# Mutating a nanobody against a bacterial cupin

The target is an (S)-ureidoglycine aminohydrolase cupin domain-containing protein from Burkholderiales, possibly just one domain of it. Its site spans strands and loops, mixing hydrophobic side chains with charged ones.

Target sequence: MRYPIAFTTNRVAPEPIAPAPDRVLRGDPQQLAWNHYTDATGQFSAGIWQGEPGAWRVCYDPHEEEFCVLLEGHMTLTADDGAAQEFRVGDAFVVPGGFTGIWENHTRVRKHYAIMALKKN

Starting nanobody: EVQLVESGGGLVQPGGSLTLSCAASGSVSSNWNFAWYRQAPGKKRELVAGIGPVDRTDYMDSVKGRFTISRDNAKNSVYLQMNSLRAEDTAVYYCAARFLLMGGYQYWGQGTLVTVSS

Backbone model:
């Protein structure tokens, strides 16, 4: 029998991460991730991410999709063509596969995430 | 900070085998993705093989059945076993790492040269 996993009661240690220095545009965007679940195939993961203020380049693999819900803070995603979208607490959004641009945290940001990374056939 | 160091490259005849190693330092775990990329002179860097959480693996079509990626989390090491090598496998091979949320690979080794020649 498989059961739901509640993030509030599931204990996982946070993993410290950061963008590589050559991708950082501003600040010192140190991050923590609590990965609460990865399915048996390794294609689906869900958890909590926290990032400090800063801006860095992102380049999503074409086979990856990420669903996000902001829990704390204020951020902007700017595509390579200059199109920018701001997100605040309670906003939900998807970063689609192949997205390239700049992720900027204007404050500390916390979010729920779910990411799908399809296995190539 | 994560640092990656490759080793095991060299000159090998067609049909031969090599094992590449990548030693990772810093704070990595089973939630990290590792990959081997390669770049031949004048060509774009291309993904050869990847390994992710739960040891999920992925391979480019031309290396399936010949190459095997694996990891040893106790040694923070990633391996690429290359069998049945061909001249077109000649390239500089790079180890790369990312946490599963990082929007692409952020950490790269310096590379190790593999030459397949008679």
């Amino acid at each position: 029998m498989r059961y739901p996993i509640a993030f509030t009661t599931n204990r996982v240690a946070p993993e410290p991460i950061a963008p590589a220095p050559d991708r950082v545009l501003r600040g010192d965007p140190q991050q923590l991730a609590w990965n609460h679940y990865t399915d048996a195939t390794g294609q689906f993961s869900a958890g909590i991410w926290q990032g400090e203020p800063g801006a860095w380049r992102v380049c999503y693999d074409p086979h990856e999709e990420e669903f996000c819900v902001l829990l704390e803070g204020h951020m902007t995603l700017t595509a390579d063509d200059g199109a920018a979208q701001e997100f605040r607490v309670g906003d939900a959004f998807v970063v689609p596969g192949g997205f390239t641009g700049i992720w900027e945290n204007h404050t500390r940001v916390r979010k729920h995430y779910a990411i799908m990374a399809l296995k190539k056939n | 900070e994560v640092q990656l160091v490759e080793s095991g490259g060299g000159l090998v005849q067609p049909g031969g085998s090599l094992t590449l190693s990548c030693a990772a330092s810093g704070s990595v775990s089973s939630n990290w993705n590792f990959a081997w990329y390669r770049q031949a002179p004048g060509k774009k860097r291309e993904l050869v093989a990847g390994i992710g959480p739960v040891d999920r693996t992925d391979y480019m079509d031309s290396v399936k059945g010949r190459f095997t990626i694996s990891r040893d989390n106790a040694k923070n090491s990633v391996y690429l076993q290359m069998n049945s090598l061909r001249a077109e496998d000649t390239a500089v091979y790079y180890c790369a790492a990312r946490f599963l949320l990082m929007g692409g690979y952020q950490y790269w080794g310096q590379g190790t040269l593999v030459t397949v020649s008679s």

All structures and outcomes here are computed, with each mutation's effect inferred from a predicted interface rather than measured.

Initially, the nanobody's CDR1 loop gathers around target E15, CDR2 lies against target T41 and Q43, and CDR3 reaches the target's W49, Y113 and I115. Each variant is built on the incumbent, the best design so far, and compared with it.

## F99S and Y107H

What happens when CDR3 trades large rings for serine and histidine? The pair is predicted to impair binding. F99 rests against target E15, I17 and A33, while Y107 hydrogen-bonds to the backbone of target A18. The variant cannot be placed reliably, perhaps because serine leaves that patch uncovered.

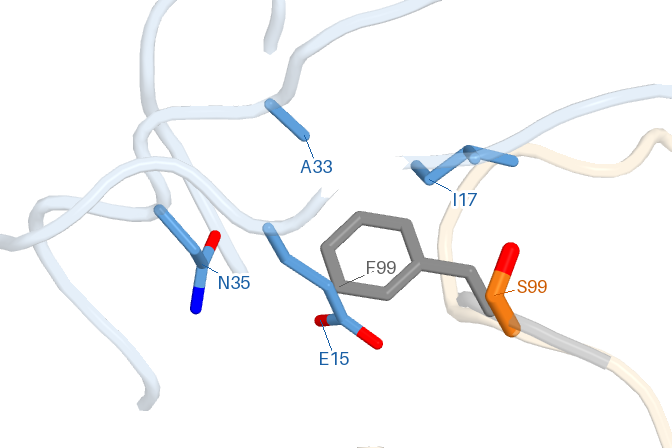
F99S beside target E15, I17 and A33, with the old side chain gray, the new one orange and target residues blue. Each close-up shows one of several predicted models, with close polar atoms joined by dashes; the text counts only contacts that most of the models share.

## N31R and M102W

Is there room for arginine in CDR1 and tryptophan in CDR3? Together they are predicted to impair binding. N31 hydrogen-bonds to target E15 and M102 touches target I17. Bulkier replacements may crowd these spots, though their modelled positions are uncertain.

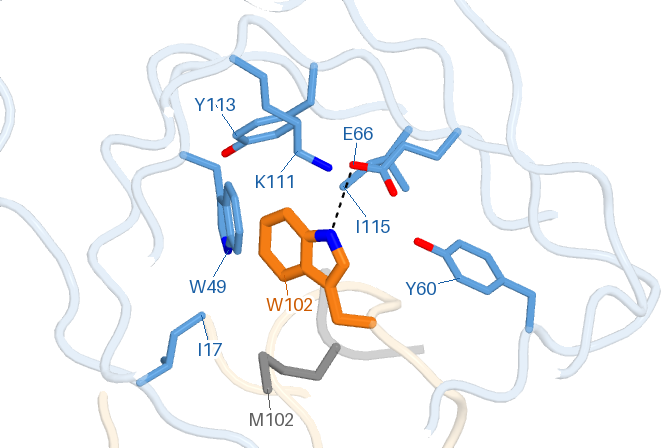
M102W among target I17, W49, Y113 and I115.

## S27F and N31H

How does CDR1 take to added rings? Predicted binding suffers, and no dependable arrangement emerges. S27 has no lasting target contact, so disturbing N31's hydrogen bond to target E15 seems the likelier cause, but neither mutation is tested alone.

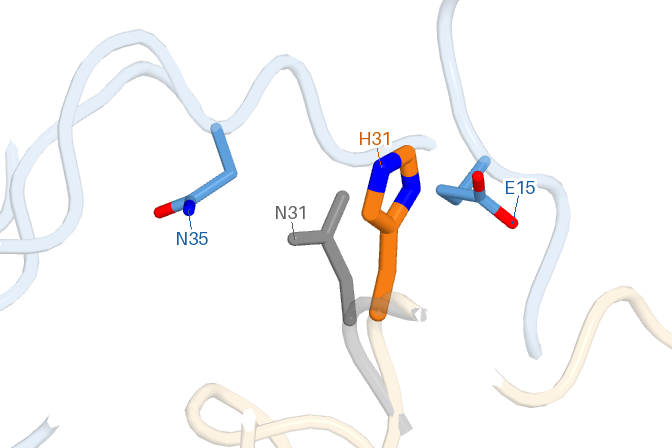
N31H near target E15 and N35.

## S29N and Y107V

Can asparagine and valine stand in for serine and tyrosine? The swap is expected to impair binding. S29 in CDR1 hydrogen-bonds to target E15, and valine lacks the hydroxyl that Y107 offers the backbone of target A18. The new contacts remain unresolved.

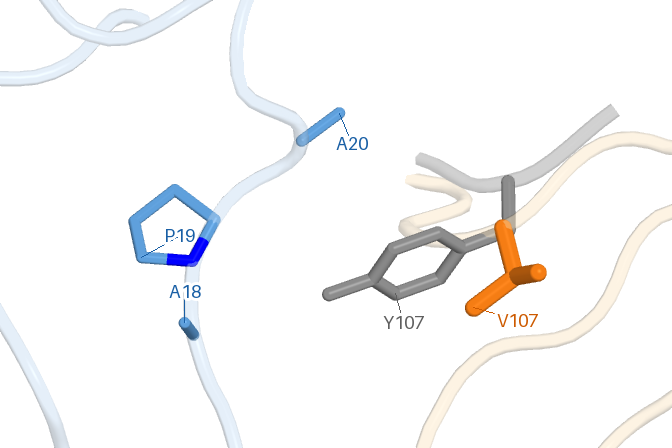
Y107V beside target A18, P19 and A20.

## W32Y and F99R

What about tyrosine in CDR1 and arginine in CDR3? They are predicted to impair binding severely, leaving no convincing complex. W32 hydrogen-bonds to target E15, and both original rings lean on target I17. Arginine might complement the glutamate, but probably covers the hydrophobic surface poorly.

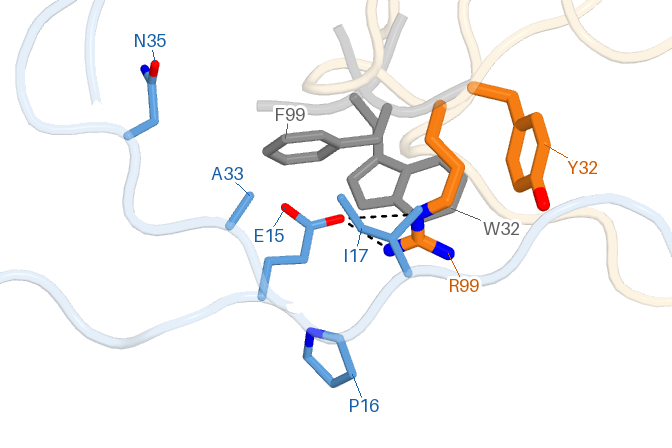
W32Y and F99R around target E15, I17 and A33.

## D58Q and L100Y

Does removing a CDR2 charge while enlarging a CDR3 leucine help? Modelled binding is sharply impaired. D58 lies against target K120 and L100 against target S45. Tyrosine may be too large here, although the variant's placement is too uncertain to show a clash.

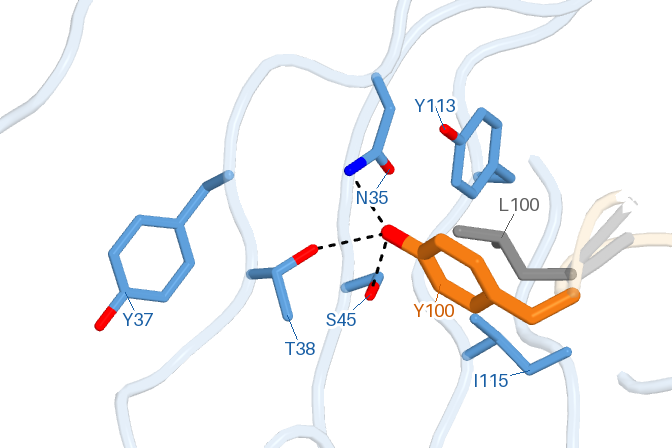
L100Y near target N35, S45 and Y113.

## R56W and L101V

How do tryptophan in CDR2 and valine in CDR3 fare? They are predicted to impair binding. R56 touches target Q43 and hydrogen-bonds to the backbone of target A117, while L101 nestles against target W49, Y113 and I115. No clear pose results; the replacements may lack arginine's hydrogen bonding and leucine's reach.

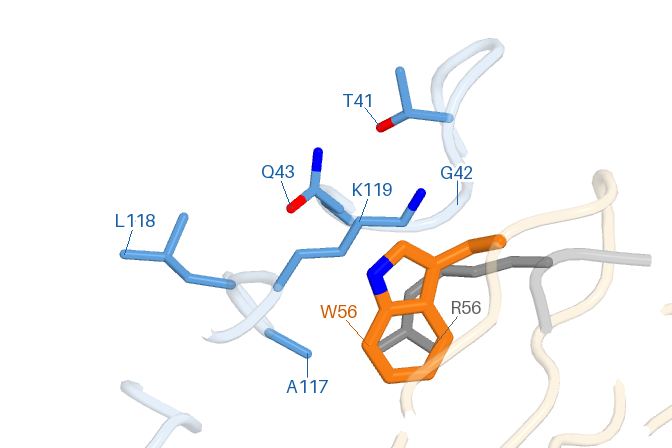
R56W beside target Q43, A117 and K119.

## F99Y and G104D

What if CDR3 gains a hydroxyl and a negative charge? This is predicted to improve binding, and both mutations enter the incumbent. Y99 keeps the ring's packing against target E15, I17 and A33 and adds a hydrogen bond to that glutamate. D104 retains glycine's backbone hydrogen bond with target C59, packs against it and forms a salt bridge with target R23.

Binder G103 loses its own backbone bond to target C59. The added polar pairings plausibly outweigh that loss, though the credit cannot be divided.

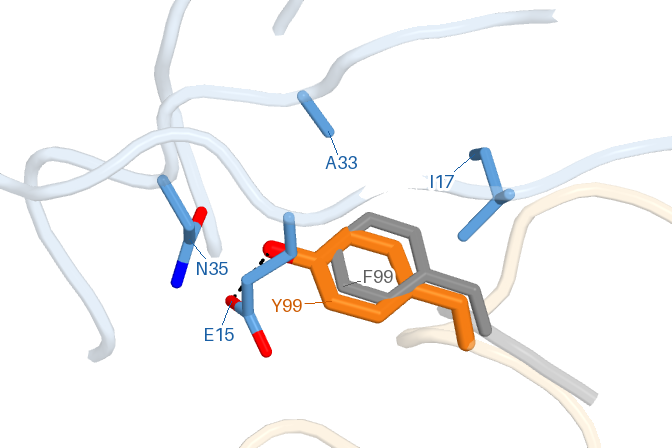
F99Y with target E15, I17, A33 and N35.

## G52S and V54G

Does CDR2 benefit from gaining a serine and shedding a valine? The change is predicted to impair binding. Position 52 still makes no steady contact, and G54 only grazes target A40 and T41, where valine sat against the threonine. Binder S29 and N31 also lose their hydrogen bonds to target E15.

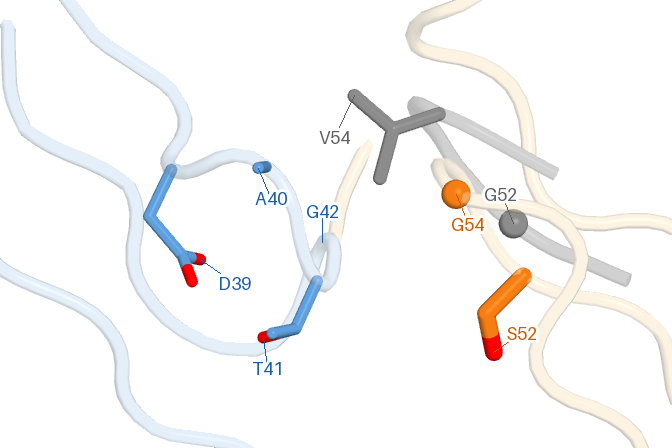
G52S and V54G by target A40, T41 and G42.

## G52R and V54G

And with arginine at 52 instead? Predicted binding again falls below the incumbent's. R52 reaches target A117, but G54 merely brushes the target loop around T41, and binder R56 leaves target G42. Removing valine, common to both variants, is a plausible cause.

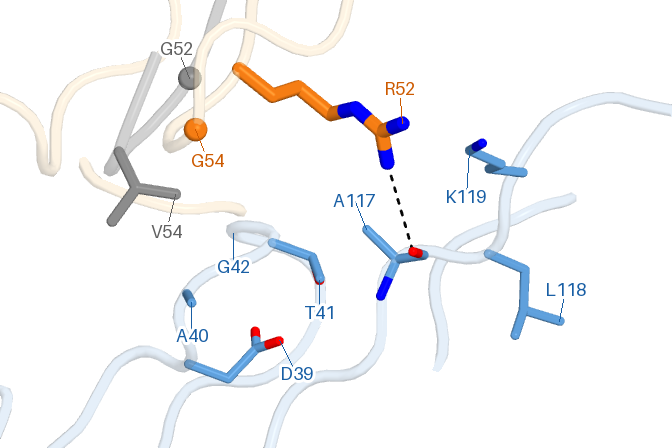
G52R and V54G near target T41, G42 and A117.

## S29V and D58R

What follows from valine in CDR1 and a charge reversal in CDR2? They are expected to impair binding. D58 only skims target K120, whereas R58 forms salt bridges with target D61 and E64. However, binder positions 29, 31 and 99 lose their hydrogen bonds to target E15. Although binder W32 gains one, those losses may dominate.

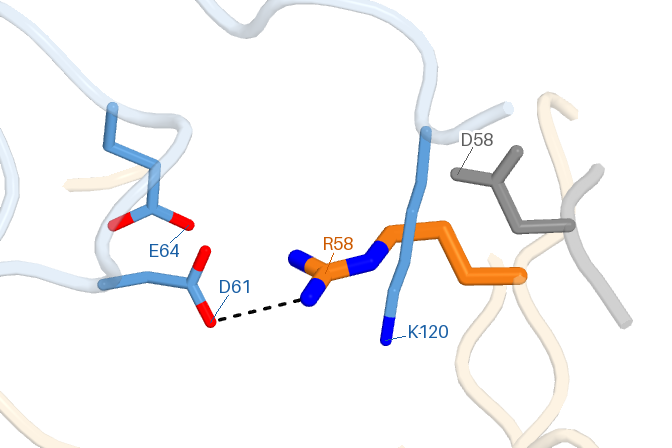
D58R with target D61, E64 and K120.

## W32L and G103W

Can a tryptophan move from CDR1 to CDR3? Doing so is predicted to impair binding greatly. In the incumbent, W32 covers target I17 and G103 lightly touches target C59. The variant finds no trustworthy fit, possibly because a large ring crowds the space around glycine.

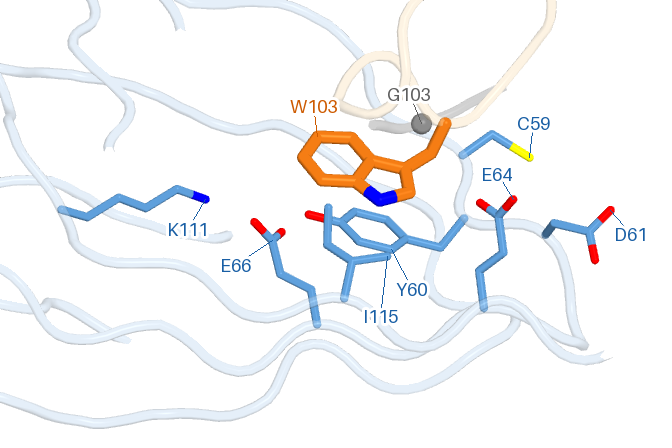
G103W among target C59, Y60, D61 and E64.

## L100V and G103S

How do valine and serine sit within CDR3? Predicted binding is essentially unchanged, so the incumbent stays. L100 contacts target N35, S45 and Y113, of which valine keeps only S45. S103 hydrogen-bonds to the backbone of target C59 and meets target Y60. The nanobody shifts, and gains and losses apparently balance.

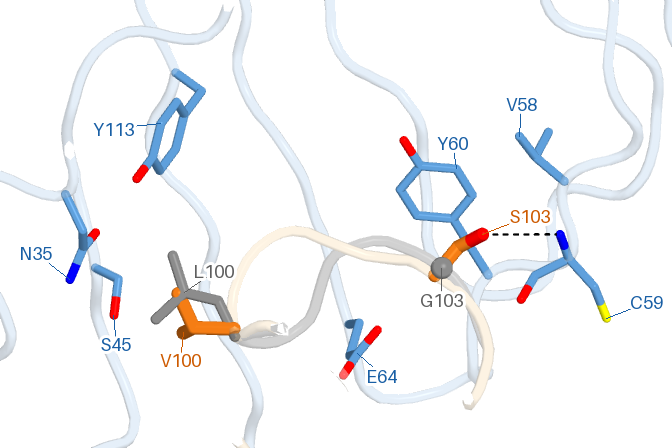
L100V and G103S with target N35, S45, C59 and Y60.

## D104S and Y107G

What does trimming the end of CDR3 do? It leaves predicted binding about level, and the incumbent stands. S104 exchanges aspartate's contacts with target R23 and C59 for a hydrogen bond to the backbone of target R57. G107 lets go of target A18. The contacts do not explain why this costs so little.

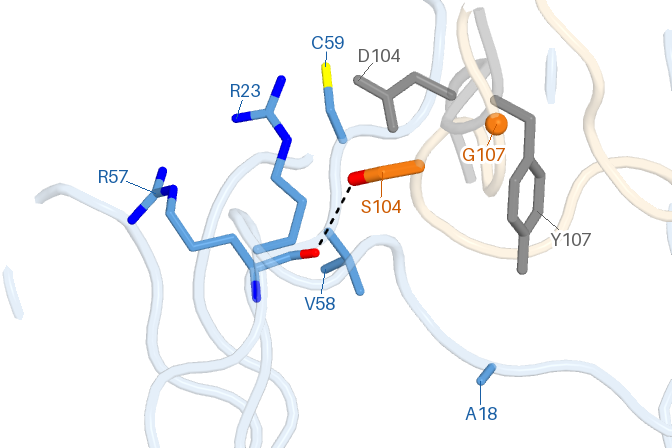
D104S and Y107G near target A18, R23, R57 and C59.

## P53E and R98S

Would more negative CDR2 and CDR3 loops suit the site? The pair is predicted to impair binding heavily, with no reliable pose. P53 scarcely meets target T38 and G42, but R98 forms a salt bridge with target E64. Losing that charge, or proline's rigidity, could be responsible.

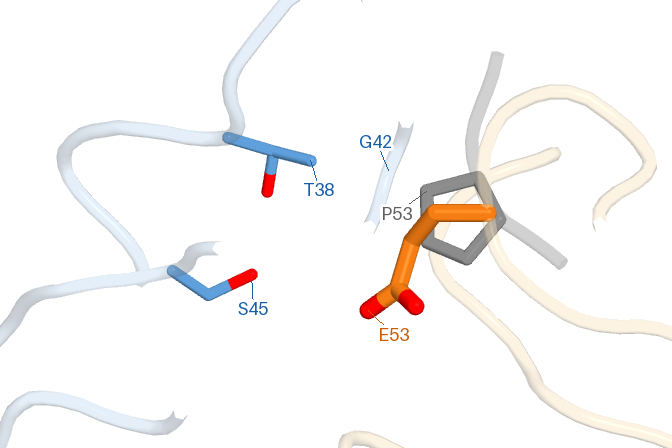
P53E beside target T38, G42 and S45.

## R98S and Y99D

What if R98S comes with a neighboring aspartate? Predicted binding again drops steeply, and the placement is uncertain. The mutations remove the arginine paired with target E64 and the ring covering target I17 and A33. Aspartate may also repel target E15.

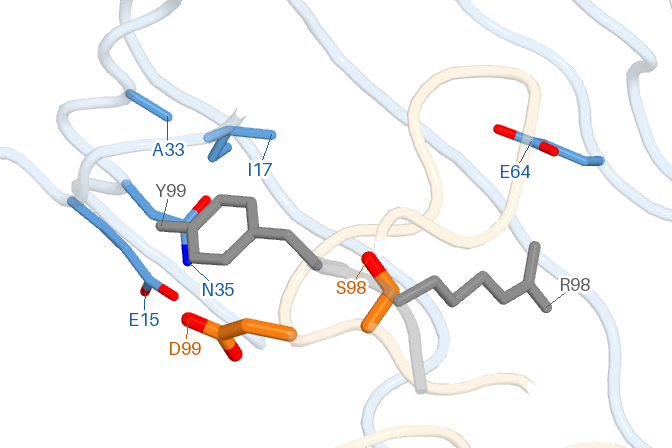
R98S and Y99D with target E15, I17, A33 and E64.

## M102L and D104M

Does a more hydrophobic CDR3 help? It is predicted to impair binding markedly. L102 keeps methionine's contacts with target Y113 and I115 but swaps target W49 for I17. M104 lies against target R23, V58 and C59 without aspartate's salt bridge or backbone bond.

Since the D104S variant tolerates losing those bonds, the damage may lie elsewhere: binder S29, N31 and Y99 all stop hydrogen-bonding to target E15, though binder W32 starts.

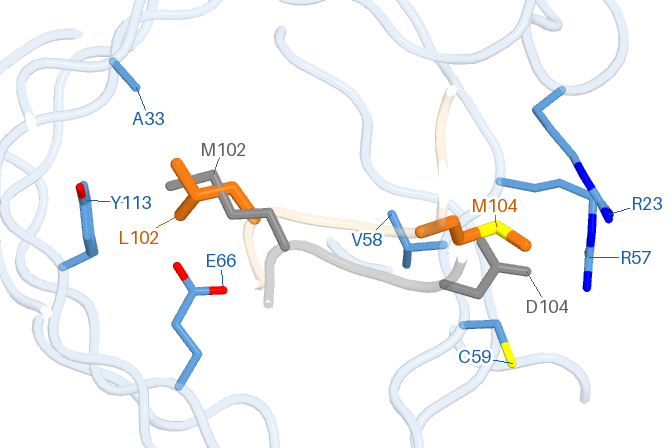
M102L and D104M near target R23, V58, C59 and Y113.

## N33L and G52R

How does arginine at 52 fare alongside leucine in CDR1? The combination is predicted to improve binding greatly and becomes the incumbent. Where glycine had no steady contact, R52 forms a salt bridge with target E64. Binder R56 leaves target Q43 to engage target K119 and the backbone of target G42, while binder V54 parts from target T41.

Neither N33 nor L33 steadily touches the target, but leucine may help position the loops. Arginine cannot take sole credit, since alongside V54G it makes no such bridge.

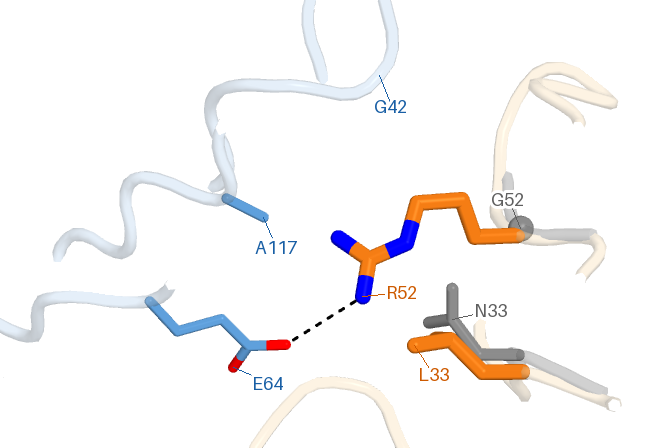
N33L and G52R with target G42, E64 and A117.

## The design with N33L, G52R, F99Y and G104D

The best design carries these four mutations and is predicted to bind far better than the start.

Final sequence: EVQLVESGGGLVQPGGSLTLSCAASGSVSSNWLFAWYRQAPGKKRELVAGIRPVDRTDYMDSVKGRFTISRDNAKNSVYLQMNSLRAEDTAVYYCAARYLLMGDYQYWGQGTLVTVSS

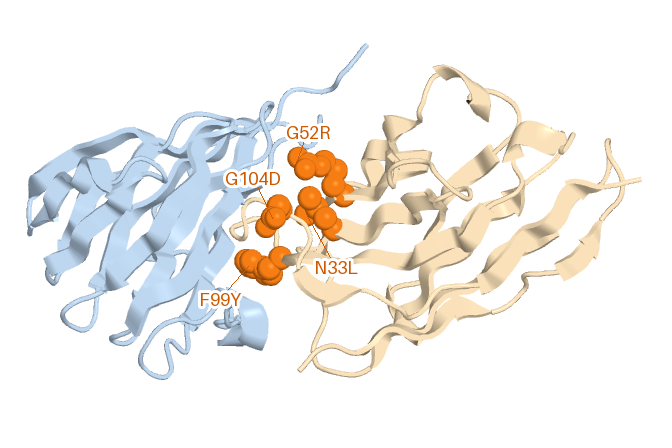
The final complex, with the target pale blue, the nanobody pale orange and mutated side chains as orange spheres.

## What this target wants

The predictions favor hydrophobic CDR3 packing surrounded by matched polar groups. Binder position 99 suits an aromatic ring over target I17 and A33, with tyrosine also bonding to target E15. L101 covers target W49, Y113 and I115, while position 100 accommodates leucine or, alongside G103S, valine.

Around that center, the favored design places small hydrogen-bond donors, S29 and N31, at target E15 and arginines R52 and R98 at target E64. Binder R56 bonds to the target backbone around G42 and A117. Binder D104 and Y107 make polar contacts but appear replaceable.

Because mutations come in pairs, the cautions are inferences. The predictions disfavor small or charged residues at binder position 99, large rings at 100, 102 or 103, and removing W32, V54 or R98. They also suggest that new salt bridges may not repay a disrupted hydrogen-bond network around target E15.